The target is Fe2+ transport system protein A from Cyanophyceae.

Target sequence: MNALSQVAIGQTQIVARLNTKEAIVRRKLMALGITPGSNLTVEQRFPSYIVKVGHTRAALDRELAASIFVQ

Starting antibody Fv, with each chain numbered sequentially: VH: QVQLKQSGAELVRPGASVKLSCKASGYAIILHRMNWLKKRPGQGLEWIARIYPYLGSIYYNENFKDKATLTAEKSSSNVYMQLSSLTSEDSAVYFCARIEYGYSDGKEFLEAVWGTGTTVTVSS VL: DIVMTQSQKFMSTSGGDRVSITCKTSQNIGYVLAWFQQKPGQSPKLLIYSASNRHTGVSDRFTGSGSGTEFIFTISYAQSEDLADYFCHQLYSESQTFGAGTKLELK

Predicted starting complex, target first:
């Protein structure tokens, strides 16, 4: 289980866990399609994370991205 | 309709402290970073610090670490900055601002939402 | 900290002319540079982000270019409503910094 900071850019990963106690943060990630079992690809880490989930892309700040673990 | 409403002007004496507020509406403050900035006449903007209420993390400009203290109160959607040991050099307009990258319409963009500003005047 | 240098503190315009403002950075910041406009008594307004992208609703008279350590902001036809302070901003590091600003004045 790896953090998004550790994965190869451009490789499809599977979301394993959302590591946050804040329900509102979890709901934000889920609204972006970031849920356990989803495919996720990190396309950029700077100036923000750009992640592809399905056919959509989202920007995440570094601290929010740290809540996402993949396998 | 994100809005940042700041508290009113402050006239304070040297050596005192003041606590400035920034009330957010149209978003949950725990989800976003909030910055504080200083503007003096004839000078550029200075970034003071930012707070990320989700983790409680705060990152201070080294020049302000002994001057400013940031807090947040998510129940009231407020972010605060306390300025201590005021001198005439602290007389300025202070802004809160959300400055962060987003993604929409197939491209990355920068979002910048500024508060209305709070004038602090330190008079002897 | 990343030092943002705007060598011109003041610039004058007679109206209708081209105005260019340079921002130099003390280290390579890639494209992570923005340009803001600020008028007296107002909050800053974002004009250009990521060196060359216009923010939504910003006139195409405003352009930005450059990368790395040198960036240029241009007003193609200066108008009276463009009289303001203009400053560059970097979000490359956690410790954000701004240029000291360039005031555009009527000649």
């Amino acid at each position: 289980m790896n953090a998004l900071s550790q994965v190869a850019i451009g490789q499809t990963q599977i979301v394993a866990r959302l590591n946050t106690k804040e329900a509102i943060v979890r709901r934000k990630l889920m609204a972006l399609g970031i849920t356990p079992g989803s495919n996720l690809t990190v396309e950029q880490r700077f100036p923000s994370y750009i992640v592809k989930v399905g056919h959509t892309r989202a920007a995440l700040d570094r601290e929010l991205a740290a809540s996402i673990f993949v396998q | 309709q994100v809005q940042l409403k700041q508290s009113g002007a402050e006239l304070v004496r040297p050596g005192a402290s003041v606590k400035l507020s920034c009330k957010a509406s149209g978003y949950a403050i725990i989800l976003h970073r909030m910055n504080w900035l200083k503007k003096r006449p004839g000078q550029g903007l200075e970034w003071i610090a930012r707070i990320y209420p989700y983790l409680g993390s705060i990152y201070y400009n080294e020049n302000f670490k002994d001057k400013a203290t940031l807090t947040a109160e998510k129940s009231s959607s407020n972010v605060y900055m306390q300025l201590s040991s005021l001198t005439s050099e602290d007389s300025a307009v202070y802004f809160c601002a959300r400055i962060e990258y987003g993604y929409s319409d197939g491209k990355e963009f920068l979002e910048a939402v500024w508060g209305t500003g709070t004038t602090v005047t330190v008079s002897s | 900290d990343i030092v943002m240098t705007q060598s011109q503190k003041f610039m004058s315009t007679s109206g209708g002319d081209r105005v260019s403002i340079t921002c130099k950075t003390s280290q390579n910041i890639g494209y992570v540079l923005a340009w803001f406009q600020q008028k007296p008594g107002q909050s800053p307004k974002l004009l250009i982000y990521s060196a060359s992208n216009r923010h939504t609703g910003v006139s195409d008279r405003f352009t930005g270019s450059g990368s790395g350590t040198e960036f240029i902001f241009t007003i193609s036809y200066a108008q009276s409503e463009d009289l303001a302070d203009y400053f560059c901003h970097q979000l490359y590091s956690e410790s954000q910094t701004f240029g000291a600003g360039t005031k555009l004045e009527l000649k």

Every structure and binding outcome here comes from computation rather than experiment.

Light Leu91, in CDR-L3, only grazes target Phe46. What does Leu91→Asp do?

Result: The mutant ranks far lower than the starting design, which remains the current lead. No reliable binding pose emerges. So small a contact hardly explains this, though a charge may be poorly tolerated in a greasy spot.

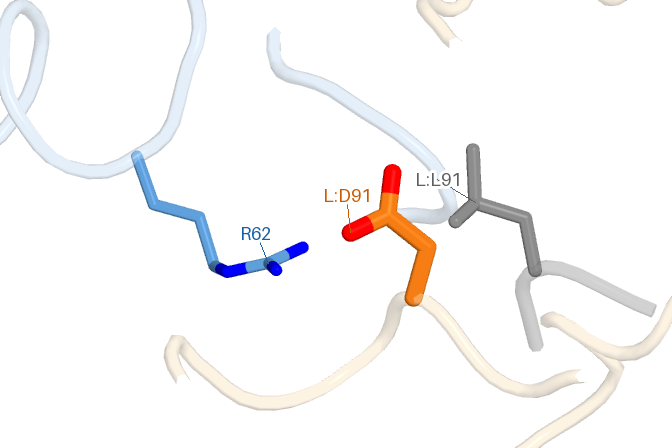
Light Leu91→Asp is shown with target Arg62, the old side chain in gray, the new in orange and the target in blue. Dashes in these pictures mark polar contacts in a single prediction; the discussion ignores those that don't recur across predictions.

In CDR-H1, heavy Ile30 rests against target Glu22 and Ile24. In CDR-H2, heavy Tyr54 contacts target Thr20, Glu22 and Val25 and hydrogen-bonds to Thr20 and Ser67. How do Ile30→His and Tyr54→Asn fare together?

Result: The pair scores far below the current lead, with no dependable pose. Both replacements are more polar and may sacrifice packing, but their effects cannot be separated.

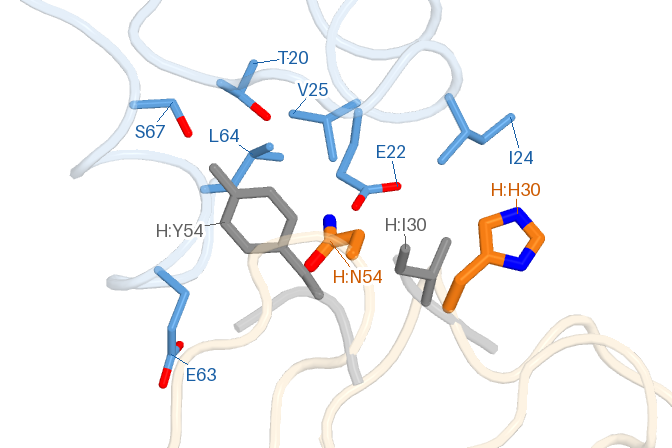
Heavy Ile30→His and Tyr54→Asn are shown with target Thr20, Glu22, Ile24, Val25 and Ser67.

What about heavy Ile30→Leu alone, at that same contact with target Glu22 and Ile24?

Result: Predicted affinity falls sharply, and the antibody cannot be placed with confidence. Leucine is just as hydrophobic but branches differently, so shape seems to matter in these surroundings.

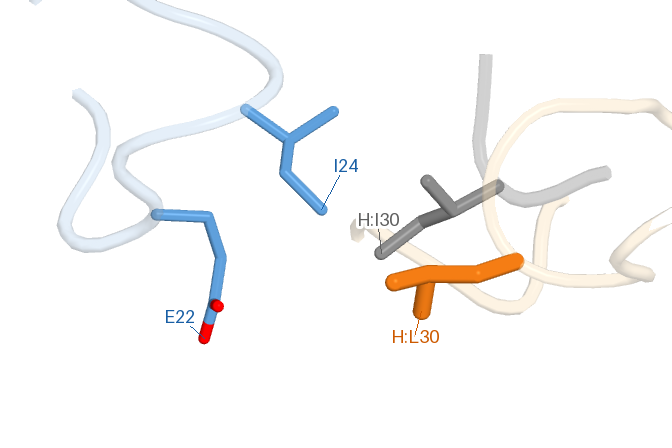
Heavy Ile30→Leu is shown with target Glu22 and Ile24.

Heavy Glu108, in CDR-H3, hydrogen-bonds to target Gln44 and Ser48 and lies against Pro47 and Ile50. What follows from Glu108→Phe?

Result: The replacement is predicted to impair binding severely, leaving the pose uncertain. A phenyl ring cannot make those hydrogen bonds and may also crowd the site.

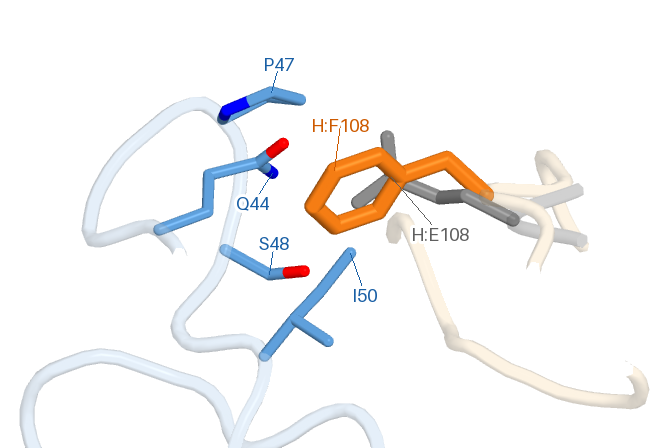
Heavy Glu108→Phe is overlaid on the lead's pose with target Gln44, Pro47, Ser48 and Ile50.

Heavy Ile30 meets target Glu22 and Ile24, while heavy Gly102 in CDR-H3 just brushes target Ala59. How does Ile30→Lys with Gly102→Ile compare?

Result: This mutant ranks far lower and has no trustworthy pose. A charge beside target Ile24 or a branched residue constraining the loop could be responsible.

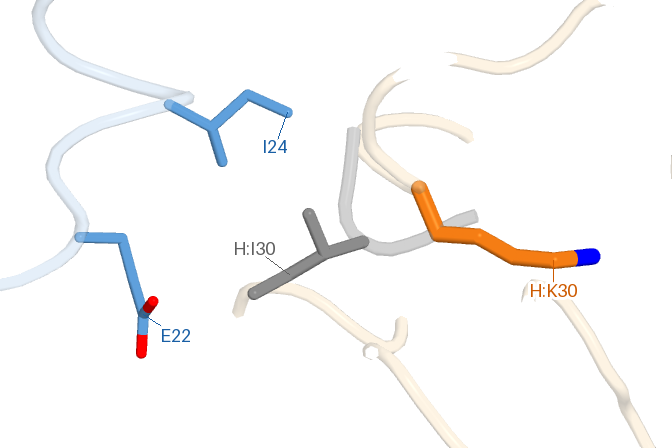
Heavy Ile30→Lys is overlaid on the lead's pose with target Glu22 and Ile24.

Light Val32, in CDR-L1, touches target Phe46 and Pro47. What is the effect of Val32→Ala?

Result: It scores level with the current lead and is not kept. Alanine reaches Phe46 but not Pro47. Heavy Tyr101 gains contact with target Ser48, while heavy Tyr54 loses its bond to target Ser67. The larger side chain appears dispensable.

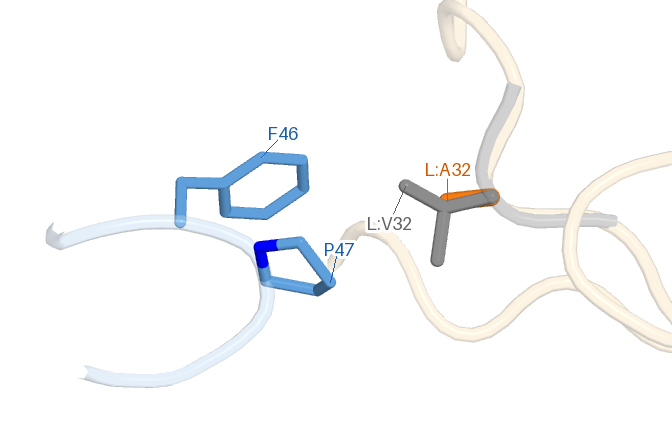
Light Val32→Ala is shown with target Phe46 and Pro47.

Light Tyr92, in CDR-L3, also leans on target Phe46. How does Tyr92→Phe fare?

Result: Predicted affinity holds steady, and tyrosine stays. Phenylalanine keeps the contact, suggesting that the hydroxyl adds little to the ring's packing.

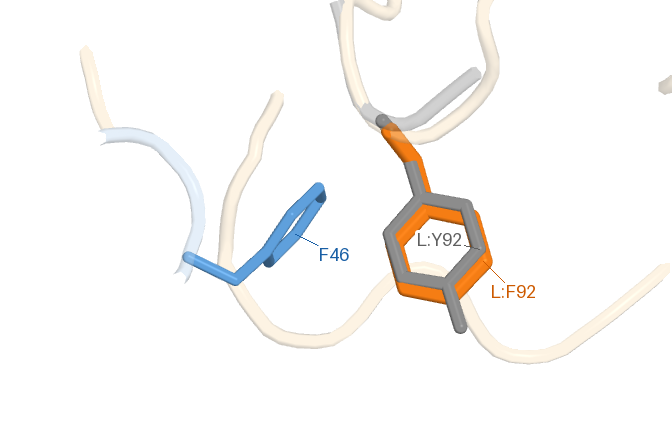
Light Tyr92→Phe is shown with target Phe46.

Heavy Ile30 still sits against target Glu22 and Ile24. What happens with Ile30→Arg?

Result: The mutant scores far below the current lead, without a credible pose. Although arginine could in principle pair with Glu22, its long, charged side chain probably fits this patch poorly.

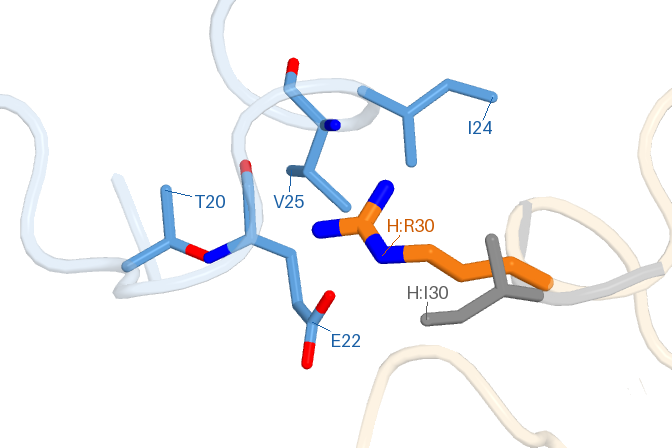
Heavy Ile30→Arg is overlaid on the lead's pose with target Thr20, Glu22, Ile24 and Val25.

Heavy Glu108 bonds to target Gln44 and Ser48 and contacts Pro47 and Ile50. Where does Glu108→Ile rank?

Result: It ranks lower. Isoleucine preserves the packing against Pro47 and Ile50 but loses both hydrogen bonds. Together with the phenylalanine mutant, this suggests that the polar tip matters.

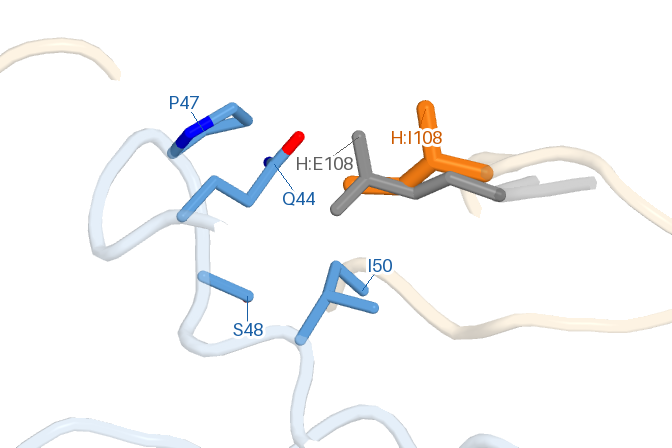
Heavy Glu108→Ile is shown with target Gln44, Pro47, Ser48 and Ile50.

Heavy Tyr101, in CDR-H3, lies against target Pro47. What does Tyr101→Trp do?

Result: It is predicted to improve binding, and the mutant becomes the current lead. Tryptophan keeps Pro47 and also reaches Ser48, so its broader ring probably covers more of this target loop.

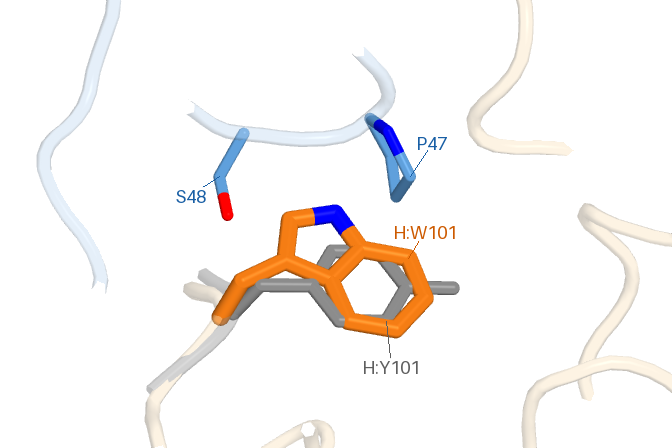
Heavy Tyr101→Trp is shown with target Pro47 and Ser48.

Light Gly30, in CDR-L1, makes no lasting contact with the target. How does Gly30→Arg compare?

Result: It scores above the current lead and is carried forward alongside heavy Trp101. Arginine only skims target Phe46. It may help cover that ring, but so light a touch does not fully explain the gain.

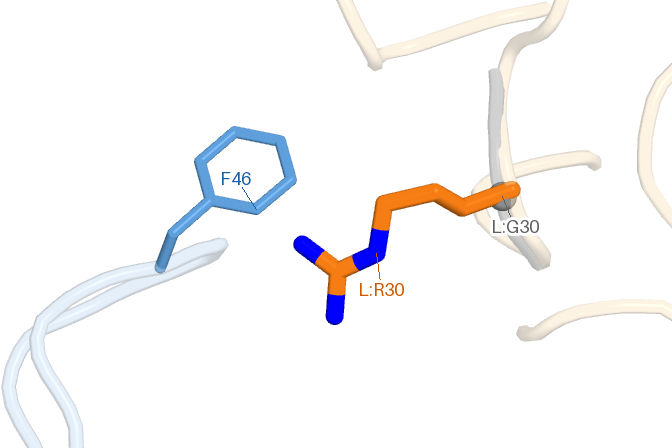
Light Gly30→Arg is shown with target Phe46.

Heavy Ile30 contacts target Glu22 and Ile24 in this lead too. How does Ile30→Leu fare here?

Result: Predicted affinity falls. Leucine holds no stable contact with the target. Heavy Tyr54 loses its packing and hydrogen bond with target Thr20 and meets Ile24, heavy Leu55 meets target Val25, and heavy Glu100 comes near the like-charged target Asp61. The altered branching seems to unsettle its neighbors.

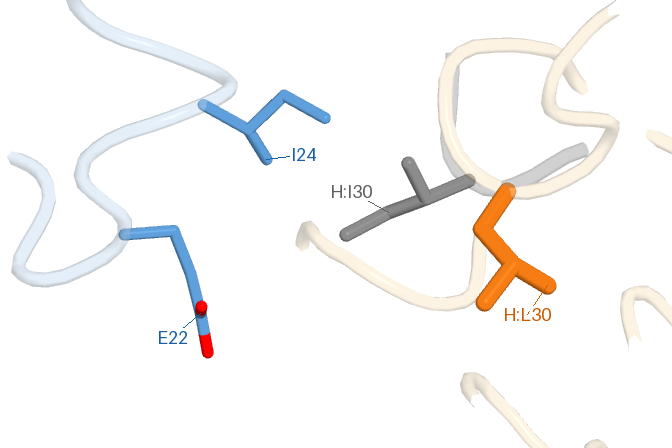
Heavy Ile30→Leu is shown with target Glu22 and Ile24.

Heavy Leu31, in CDR-H1, nestles against target Ile24, Val25 and Lys28. Heavy Tyr52, in CDR-H2, lies against target Asp61 and Glu63. What comes of Leu31→Tyr with Tyr52→His?

Result: The mutant ranks far lower, and no convincing pose is found. Tyrosine may be too bulky for the helical patch, or histidine may cover the acidic pair less well; neither is tested alone.

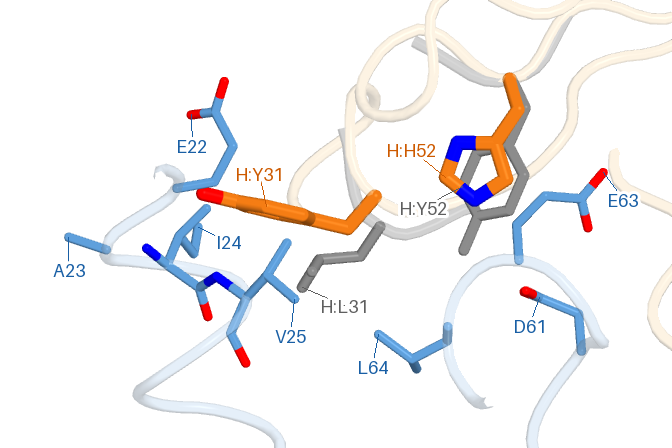
Heavy Leu31→Tyr and Tyr52→His are overlaid on the lead's pose with target Ile24, Val25, Asp61 and Glu63.

What does heavy Leu31→Asn do by itself, where leucine meets target Ile24, Val25 and Lys28?

Result: It is predicted to impair binding greatly, and the pose is again unresolved. Asparagine is near leucine in size but polar, which suggests that this helix needs a hydrophobic partner.

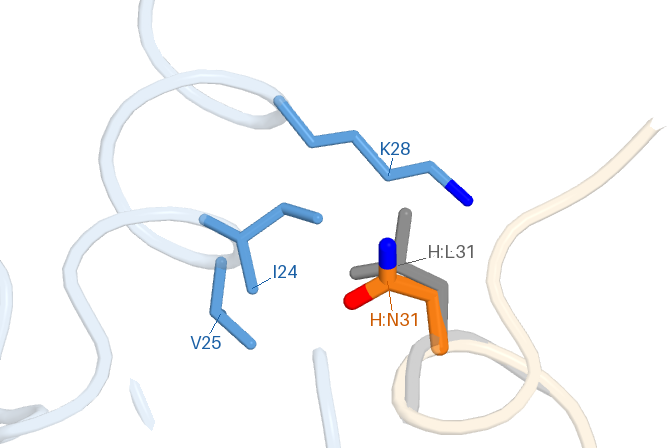
Heavy Leu31→Asn is shown on the lead's pose with target Ile24, Val25 and Lys28.

Heavy Gly102 makes only glancing contact with target Ala59. What is the effect of Gly102→Lys?

Result: Predicted affinity rises, and this mutant takes over as the current lead. Lysine likewise only brushes Ala59, so the contacts do not explain the gain. A change in loop flexibility or charge is possible.

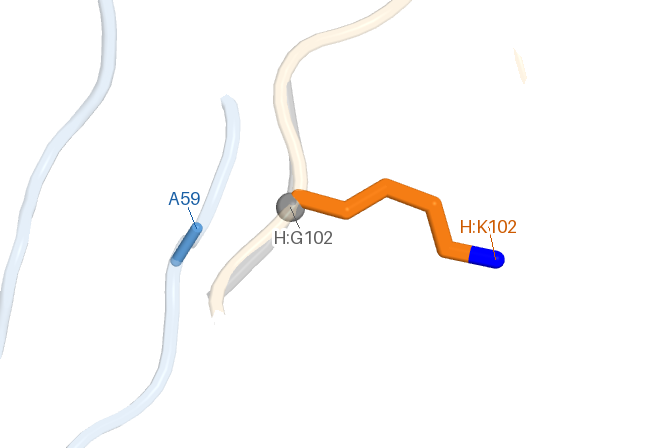
Heavy Gly102→Lys is shown with target Ala59.

Heavy Ile30 touches target Glu22 and Ile24, and heavy Tyr54 lies along target Thr20, Glu22 and Val25. How do Ile30→Leu and Tyr54→Gly fare together?

Result: The mutant ranks higher, and both replacements join the current lead. Leu30 contacts Glu22 and Ile24, while Gly54 forms a backbone-to-backbone hydrogen bond with Glu22. Heavy Leu55 now reaches target Thr20 and Leu64, heavy Tyr59 meets target Glu63, and heavy Arg33 is no longer close to the like-charged target Arg62.

Removing the ring may let CDR-H2 settle closer and make room for leucine, which ranks lower in both mutants that retain Tyr54. Glycine is not tested alone, so the credit belongs to the pair.

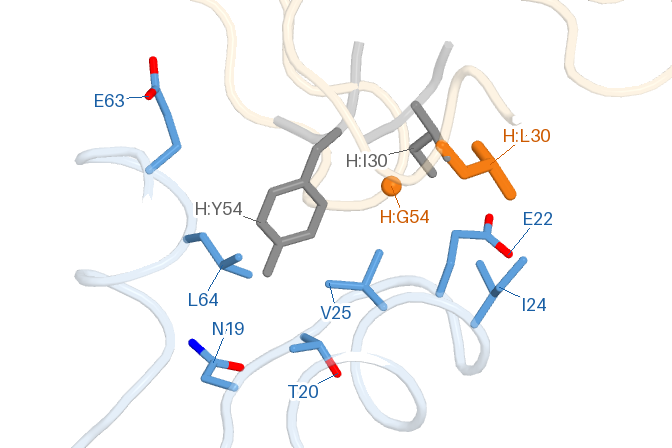
Heavy Ile30→Leu and Tyr54→Gly are shown with target Thr20, Glu22, Ile24, Glu63 and Leu64.

Light Arg30 now rests against target Phe46. What does the reversal Arg30→Gly do?

Result: The score is about the same, and arginine is retained. Glycine gives up the Phe46 contact at no clear cost, so the earlier benefit may depend on the rest of the interface.

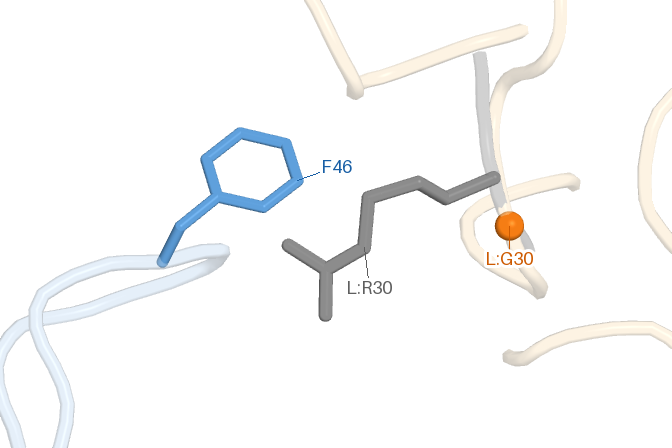
Light Arg30→Gly is shown with target Phe46.

Heavy Leu30 contacts target Glu22 and Ile24, and heavy Tyr52 contacts target Asp61 and Glu63. How does Leu30→Pro with Tyr52→Trp compare?

Result: It scores below the current lead. Tryptophan adds target Leu64 to its contacts, but proline keeps only Ile24. Heavy Gly54 loses its backbone bond to target Glu22, and heavy Leu55 loses target Thr20. Either replacement could be disturbing the close fit of these loops.

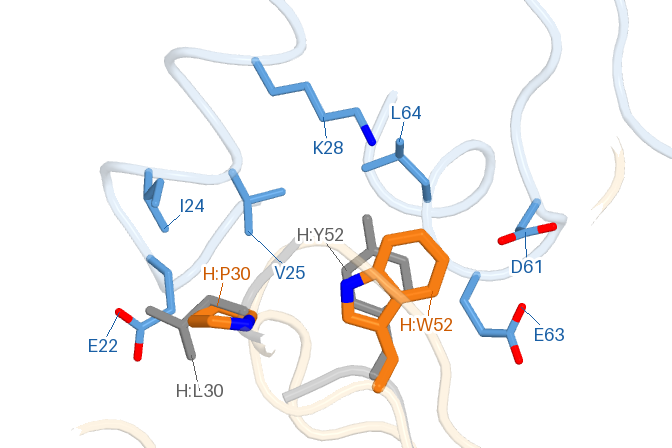
Heavy Leu30→Pro and Tyr52→Trp are shown with target Glu22, Ile24, Asp61, Glu63 and Leu64.

The best design carries heavy Ile30→Leu, Tyr54→Gly, Tyr101→Trp and Gly102→Lys, plus light Gly30→Arg. It ranks far higher than the start, and its interface is predicted with confidence.

Final sequence: VH: QVQLKQSGAELVRPGASVKLSCKASGYAILLHRMNWLKKRPGQGLEWIARIYPGLGSIYYNENFKDKATLTAEKSSSNVYMQLSSLTSEDSAVYFCARIEWKYSDGKEFLEAVWGTGTTVTVSS VL: DIVMTQSQKFMSTSGGDRVSITCKTSQNIRYVLAWFQQKPGQSPKLLIYSASNRHTGVSDRFTGSGSGTEFIFTISYAQSEDLADYFCHQLYSESQTFGAGTKLELK

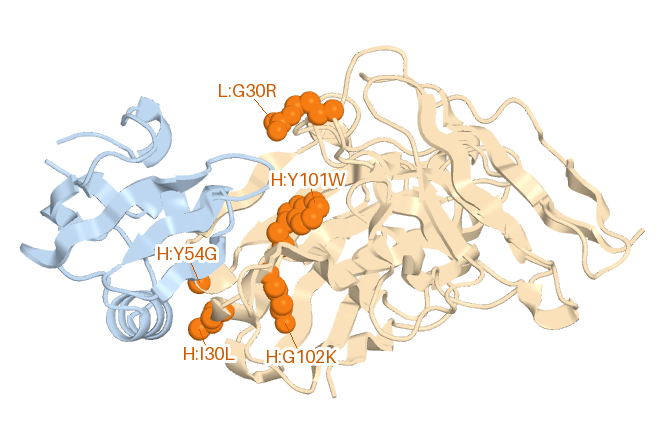
The final complex is shown with the target in pale blue, the binder in pale orange and the changed side chains as orange spheres.

Against the target helix bearing Ile24, Val25 and Lys28, the predictions favor aliphatic side chains at heavy 30 and 31. Leucine suits position 31, while at 30 it is favored only in the design with heavy Gly54, whose backbone bonds to target Glu22.

On the target loop from Phe46 to Ser48, they favor a broad aromatic at heavy 101 and a hydrogen-bonding glutamate at heavy 108. Light 30 and 32 tolerate smaller residues, and light 92 accepts tyrosine or phenylalanine. Lysine is preferred to glycine at heavy 102, for unclear reasons.

The best model also keeps salt bridges from heavy Arg33 and Arg50 to target Glu63 and from light Glu94 to target Arg62, along with heavy Tyr103 lying across target Ile50 and Arg57 to Ala59. None of these is tested by replacement.

The predictions argue against polar or charged residues at heavy 30 and 31, hydrophobic substitutes for heavy Glu108, aspartate at light 91, and extra packing that comes at the cost of hydrogen bonds.